# Side-chain swaps in a minibinder against an SGNH esterase

The target is an SGNH hydrolase-type esterase domain-containing protein from Methylobacterium.

Target sequence: MIRAIHVGALVALCLLSPAQAQDAACDEADIAVATIPVPPQSATAYRRARAVGVTVGEAQDGDVVLLGDSLTQLWPAASVAETFGAKVLNLGVGSDRTQNVLWRLQDARYATLSPRTVFLMIGTNNLGYLDKVCAIREGVRQIVERIDALWRKPRLVVVGILPRGKKSAFRDADRIGFNRELENLLTRRGNAVMVDDTALRCADDHCPTFAPDMVHLTPEGYAVLGAAVRLRLEAAGAP

Starting minibinder, 71 residues: MTDEELKAAALEEFLEYRDQIPGLPPNPLYAEVELRRDRLAGLERTDAHVYLVYPDGSRRIVFVKSVIKPL

Structure prediction before any mutation:
Amino acid sequence: MIRAIHVGALVALCLLSPAQAQDAACDEADIAVATIPVPPQSATAYRRARAVGVTVGEAQDGDVVLLGDSLTQLWPAASVAETFGAKVLNLGVGSDRTQNVLWRLQDARYATLSPRTVFLMIGTNNLGYLDKVCAIREGVRQIVERIDALWRKPRLVVVGILPRGKKSAFRDADRIGFNRELENLLTRRGNAVMVDDTALRCADDHCPTFAPDMVHLTPEGYAVLGAAVRLRLEAAGAP
Amino acid sequence: MTDEELKAAALEEFLEYRDQIPGLPPNPLYAEVELRRDRLAGLERTDAHVYLVYPDGSRRIVFVKSVIKPL
């Protein structure tokens, strides 16, 4: 009785309710946390954001702009050059969430840049702070909208939220669902590629591609990420 | 941090940042702070949502401060 009811009700409920329950799962207050532009709260992140702003204001050229958090900030310069070539501005700020990127992109100095390519990797810190997927998605949607307004719809190279945690298990279903919705957004936008992160999955409690926290990448992890980026750039450029 | 300390901190932080938050409707009557709790992945998150209340009876969420702790 109970087992049959649970199986039957679960299947019927999943088939009939998921889209309609989406509004109940993410209201205005849930979305606000990821979308109200605010500076980073840590002094270290705030100082880095300010230093990035100075870099932006002094830049003479930046064909490729990298936007994101510590995963972007900590990308070794040699690996960045191997992946993207020359004239790259790394504007990653550690600890940034979507709302912090939105805050930075309001700085008028960003409008002085003219990148042909923008790399975006943001959202893992939102996931780690337990933001709902629908909130993170809206935060990223607004970031893409701001990028397009600032820089006349440049080519986007987007990485979703990378696998994280032991056995890649930390909120992995939410992460995959977010990445799927992000890919749909980029397909509708056009002039965008989404990088395949499956090579960064870790089946173990530790992998050589991740630091002990299972969130940050080692130099080997960045080599894997860079190769995945290059694959998508080569595929997109081929007629 | 107690609930009252979190509410006070959220309001204080909003007041520090308010001039940096674009698009706020003018002439609010007062602020309200409401807490919301969620549990996920063995953690508890508490959000303090700061609302501005306006003469027409509407209110707008203008700031969120979050804290996370293990369950």

The site includes the target's acidic stretch around D27 and D30, a largely nonpolar run from A32 to P39, and loops carrying Y129, L130, D131, F170 and R171. The binder faces it mainly with three strands and a helix. Below, residues belong to the binder unless marked as the target's.

All structures and binding outcomes here are computed, not measured.

## Round 1

K65, on strand 3, only grazes target Q41. What does K65->H do?

Prediction: The variant ranks about level with the start, which remains the best design so far. H65 finds no stable contact, while I21 picks up target V38. Position 65 seems to contribute little.

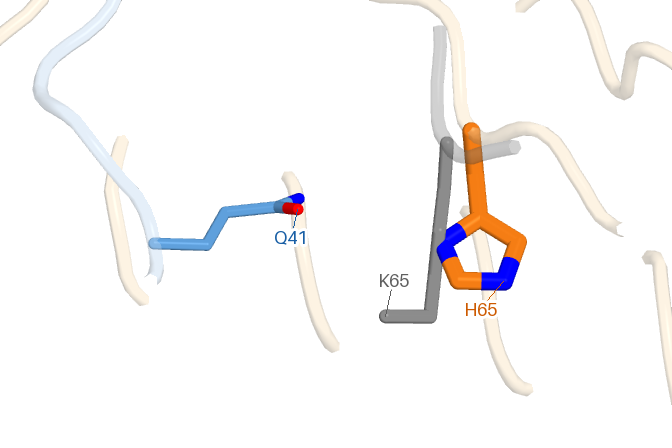
K65->H beside target Q41, with the old side chain gray, the new one orange and target residues blue. Dashes in these pictures mark polar contacts in a single prediction; the discussion ignores those that don't recur across predictions.

## Round 2

L40 on strand 1 rests against target L130 and R171, and I61 on strand 3 against target E28, A29 and A32. How does L40->E + I61->F fare?

Prediction: It ranks lower. F61 keeps the same partners. E40 still touches target L130 and forms a salt bridge with target R171, but lies near target D174. Repulsion there, or the ring's bulk at 61, could be responsible.

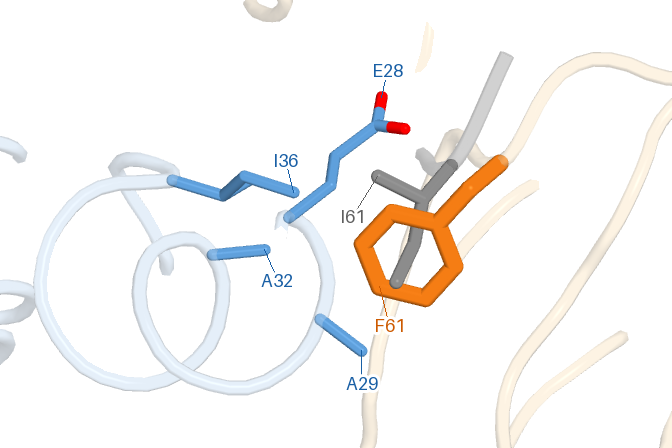
I61->F with target E28, A29, A32 and I36.

## Round 3

With L40 on target L130 and R171, and K65 brushing target Q41, what comes of L40->M + K65->R?

Prediction: The ranking hardly moves, and neither swap is kept. Both new residues retain the old contacts, plausibly because each preserves its predecessor's chemistry. Added contacts, including a backbone hydrogen bond between S66 and target Q41, bring no evident benefit.

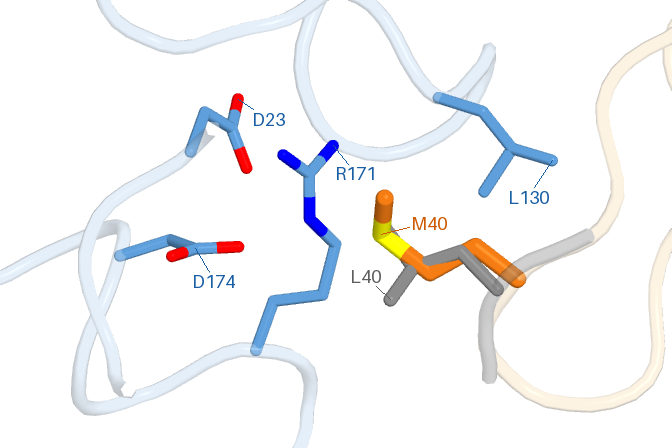
L40->M with target L130, R171 and D174.

## Round 4

R45, on strand 2, lies against target L130 and D131, forms a salt bridge with the latter, and hydrogen-bonds to the backbone of target Y129 and L130. Positively charged target R97 is close by. What follows from R45->P?

Prediction: This swap is predicted to weaken binding greatly. Of those partners, P45 retains only target L130. Losing the polar contacts probably hurts, and proline also suits strands poorly.

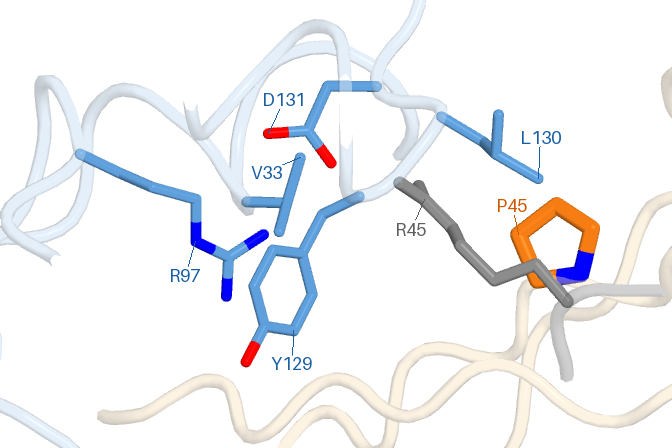
R45->P with target R97, Y129, L130 and D131.

## Round 5

R45->F puts an aromatic ring in place of the arginine that holds the target's Y129 to D131 loop. How does it rank?

Prediction: Far lower. The binder adopts a different pose, with F45 against target R50. A ring with no charge or hydrogen-bond donor apparently cannot hold the original loop.

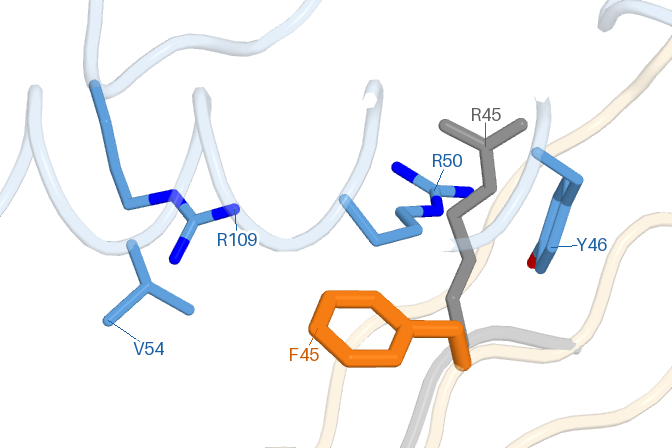
R45->F near target Y46 and R50, with the old binder laid onto the new pose.

## Round 6

On strand 3, I61 covers target E28, A29 and A32, while V64 covers target A32 and V33. What happens with I61->Y + V64->F?

Prediction: The pair ranks worse. Y61 meets target A32 and I36, F64 keeps only target V33, and L40 leaves target L130. The rings may be too bulky for this helix face, though neither is tested alone.

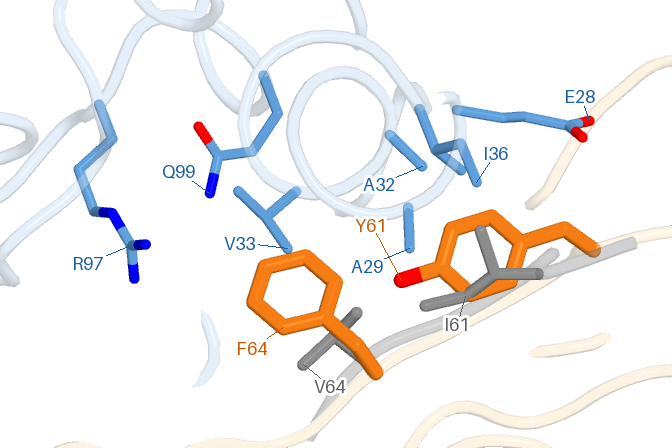
I61->Y + V64->F with target E28, A29, A32, V33 and I36.

## Round 7

R36, on strand 1, forms salt bridges with target D27 and D30. Where does R36->H land?

Prediction: It roughly ties with the start and is not carried forward. H36 has no lasting partner, while L43 gains target F170 and I68 gains target L130. The salt bridges may be worth little, or the new packing may offset their loss.

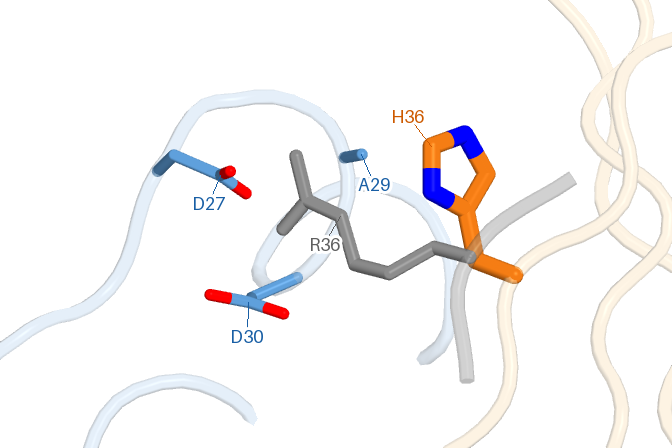
R36->H with target D27, A29 and D30.

## Round 8

E13, on helix 1, makes only glancing contact with target Q41. What does reversing its charge with E13->K do?

Prediction: The variant ranks far worse and cannot be placed reliably on the target. So faint a contact does not explain so large an effect.

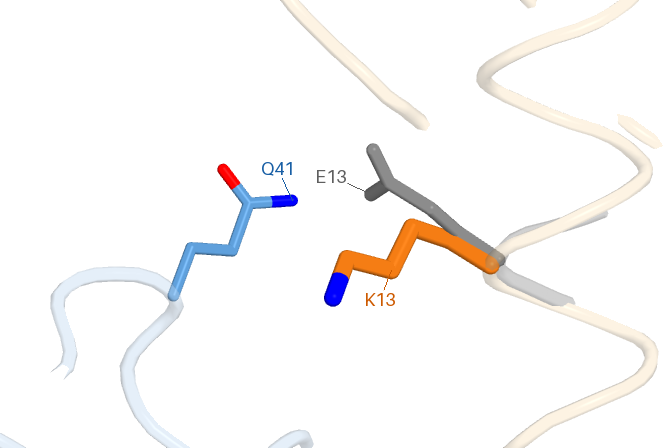
E13->K near target Q41, overlaid on the earlier design's pose.

## Round 9

How does E13->R fare at the same spot, on the fringe of target Q41?

Prediction: It also ranks far below the start, with no dependable pose. Since both positive residues behave alike, the charge at 13 may matter to the binder's fold or overall electrostatics.

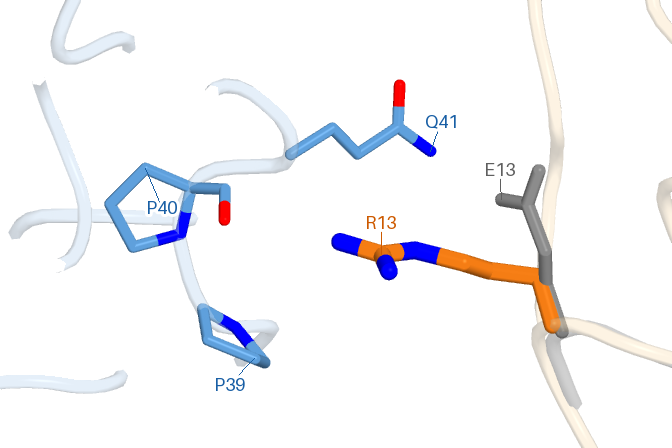
E13->R near target P39, P40 and Q41, overlaid on the earlier design's pose.

## Round 10

R45 pairs with target D131 and donates hydrogen bonds to the neighbouring target backbone. What about R45->Y, a ring bearing a hydroxyl?

Prediction: Binding is predicted to weaken sharply, and the pose is uncertain. A hydroxyl seems a poor substitute for a positive charge.

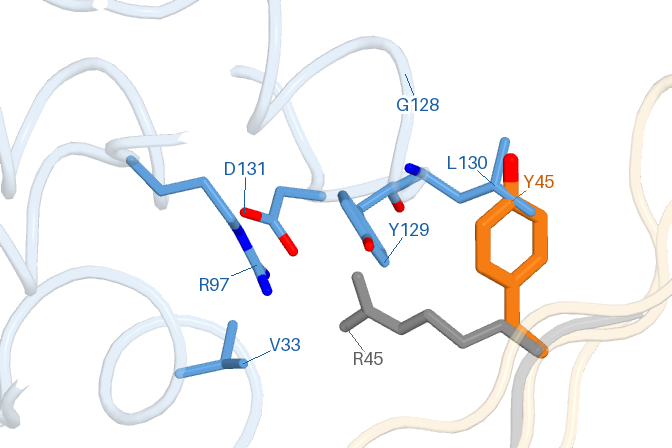
R45->Y near target Y129, L130 and D131, overlaid on the earlier design's pose.

## Round 11

R45->K shortens the side chain that meets target L130 and D131 near target R97, while preserving its charge. What is the effect?

Prediction: It ranks far higher and becomes the best design so far. K45 keeps the packing on target L130 and the salt bridge to target D131, but sheds the backbone hydrogen bonds and the closeness to target R97. Elsewhere, Y17, R36 and L43 gain target Y46, A29 and F170, respectively. Lysine likely supplies the useful charge with less repulsion.

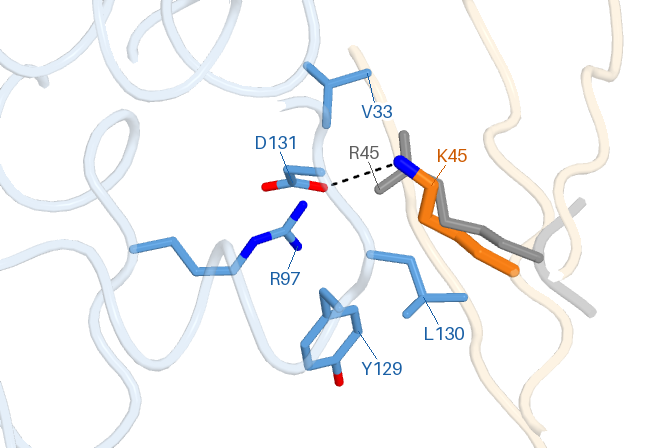
R45->K with target R97, Y129, L130 and D131.

## Round 12

K45 now engages target L130 and D131, and I61 touches target E28, A29, A32 and I36. How does K45->Y + I61->T compare?

Prediction: It ranks far worse, and no trustworthy pose emerges. Tyrosine alone is costly in round 10, so the missing charge may be explanation enough. The share due to the smaller, polar threonine is unknown.

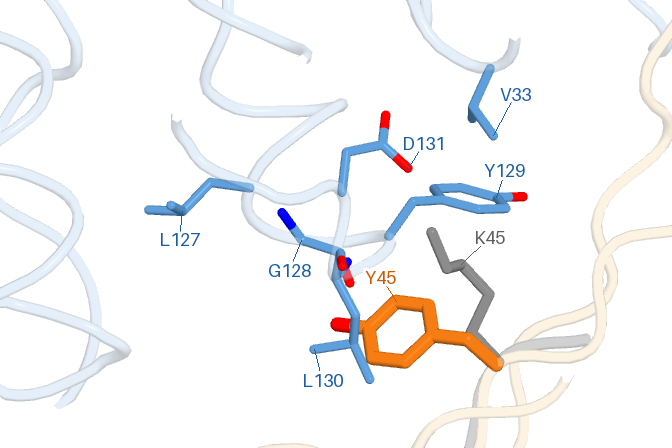
K45->Y near target Y129, L130 and D131, overlaid on the earlier design's pose.

## Round 13

D47, on strand 2, leans on target V33. What does D47->K bring?

Prediction: The design ranks much lower. K47 forms a salt bridge with target D30, but the pose shifts. Although K45 gains target Y129, the packing that Y17, R36 and L43 acquire in round 11 disappears. The new charge pair may pull the binder out of a better fit.

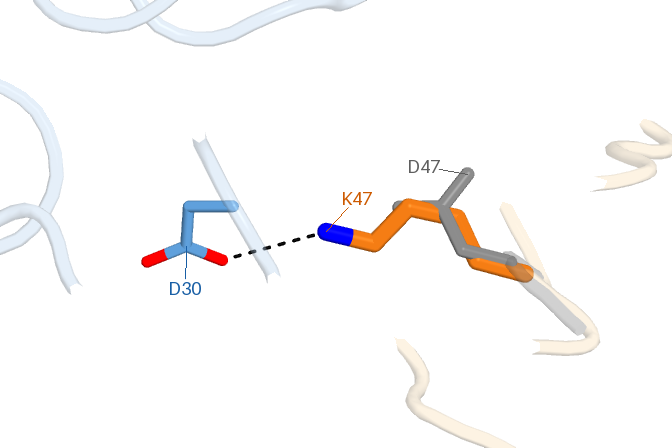
D47->K beside target D30, with the old binder laid onto the new pose.

## Round 14

D38 on strand 1 skims target L130, and F63 on strand 3 sits against target V38. What results from D38->R + F63->W?

Prediction: Together they are predicted to strengthen binding, and both join K45 in the best design so far. R38 hydrogen-bonds to the backbone of target L130 and lies along target K132, while W63 spans target V38 and P39. These gains seem to outweigh R38's closeness to positive target R171 and lost packing on target Y46 and Q106. Neither swap can take sole credit.

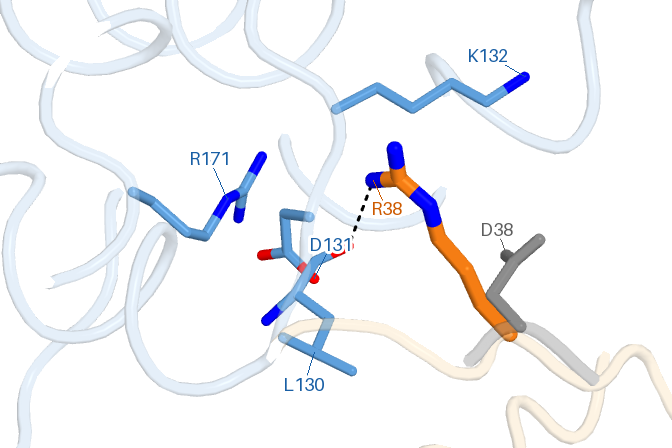
D38->R with target L130, D131, K132 and R171.

## Round 15

R36 pairs with target D27 and D30 and touches target A29, while I61 contacts target E28, A29, A32 and I36. How does R36->E + I61->L rank?

Prediction: Lower than the best design so far. E36 brings negative charge near target D30, and L61 retains only target A29 and A32. Since round 7 tolerates losing the salt bridges, repulsion or thinner packing is the likelier cause.

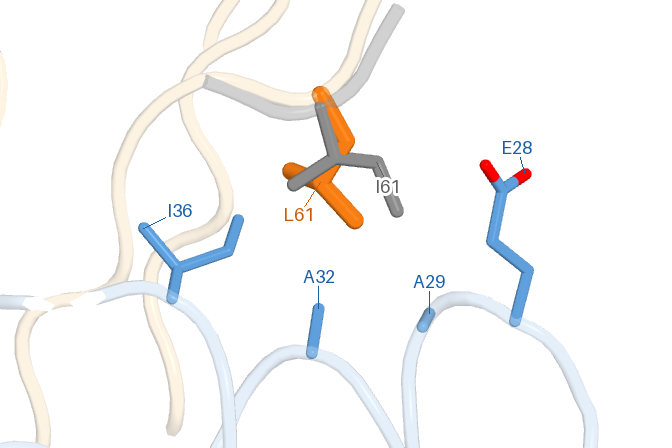
I61->L with target E28, A29, A32 and I36.

## Round 16

L43, on strand 2, nestles against target L130 and F170. What does the larger side chain of L43->F do?

Prediction: This variant ranks far lower. F43 keeps target L130, but both it and A41 lose target F170. The ring probably fits this patch poorly, and new hydrogen bonds from E13 to target Q41 and Q20 to target Y46 do not compensate.

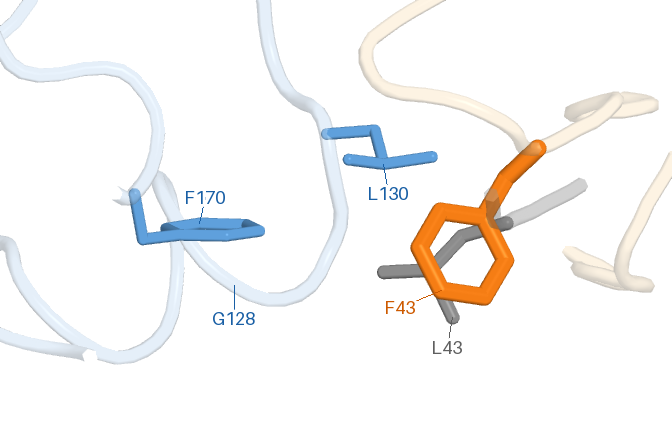
L43->F with target G128, L130 and F170.

## Round 17

K45 holds target L130 and D131, and W63 covers target V38 and P39. What is the outcome of K45->Q + W63->F?

Prediction: Much weaker binding is predicted, with no reliable pose. Earlier designs accommodate F63, and every uncharged residue tried at 45 fares badly, so the lost charge is the main suspect, though the swaps are not separated.

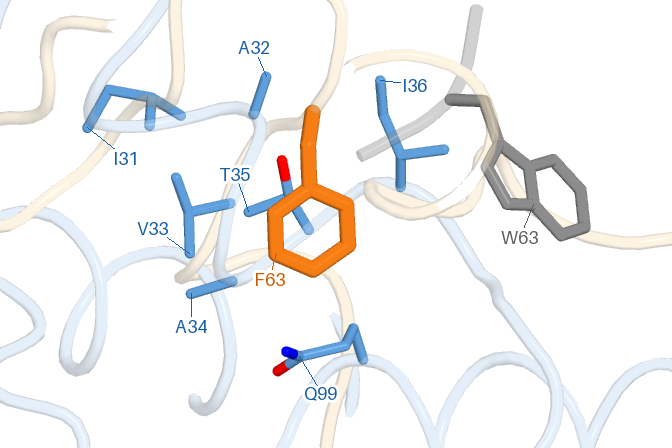
W63->F near target A32, V33 and I36, overlaid on the earlier design's pose.

## The resulting design

The best design overall comes from round 14. It carries D38->R + R45->K + F63->W, ranks far higher than the start and has a confidently predicted interface.

Final sequence: MTDEELKAAALEEFLEYRDQIPGLPPNPLYAEVELRRRRLAGLEKTDAHVYLVYPDGSRRIVWVKSVIKPL

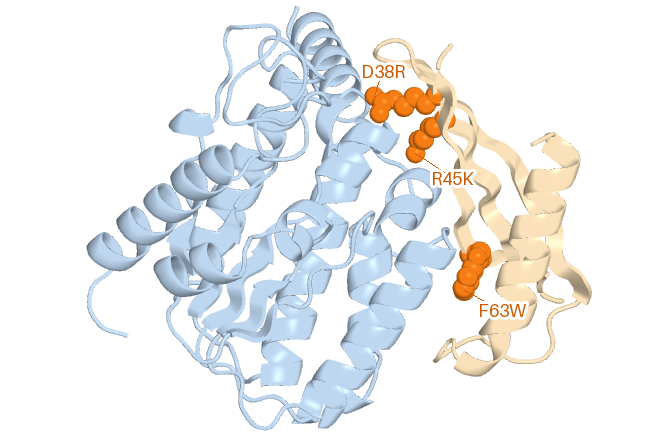
The final complex, with the target pale blue, the binder pale orange and side chains that differ from the start as orange spheres.

## What this target wants

The predictions favor a positive side chain at 45 facing target D131, with lysine well ahead of arginine. Nearby, they favor leucine at 43 against target L130 and F170, and a nonpolar leucine or methionine at 40. Branched I61 and V64 suit the target helix around A32. R38 and W63 are favored as a pair, reaching the target's L130 backbone and its V38 and P39 side chains. Position 65 tolerates histidine or arginine, and 36 tolerates histidine.

The predictions argue against uncharged residues at 45, positive charge at 13 or 47, and phenylalanine at 43. With less certainty, because these swaps come in pairs, they also disfavor glutamate at 36 or 40 and aromatic rings at 61 or 64.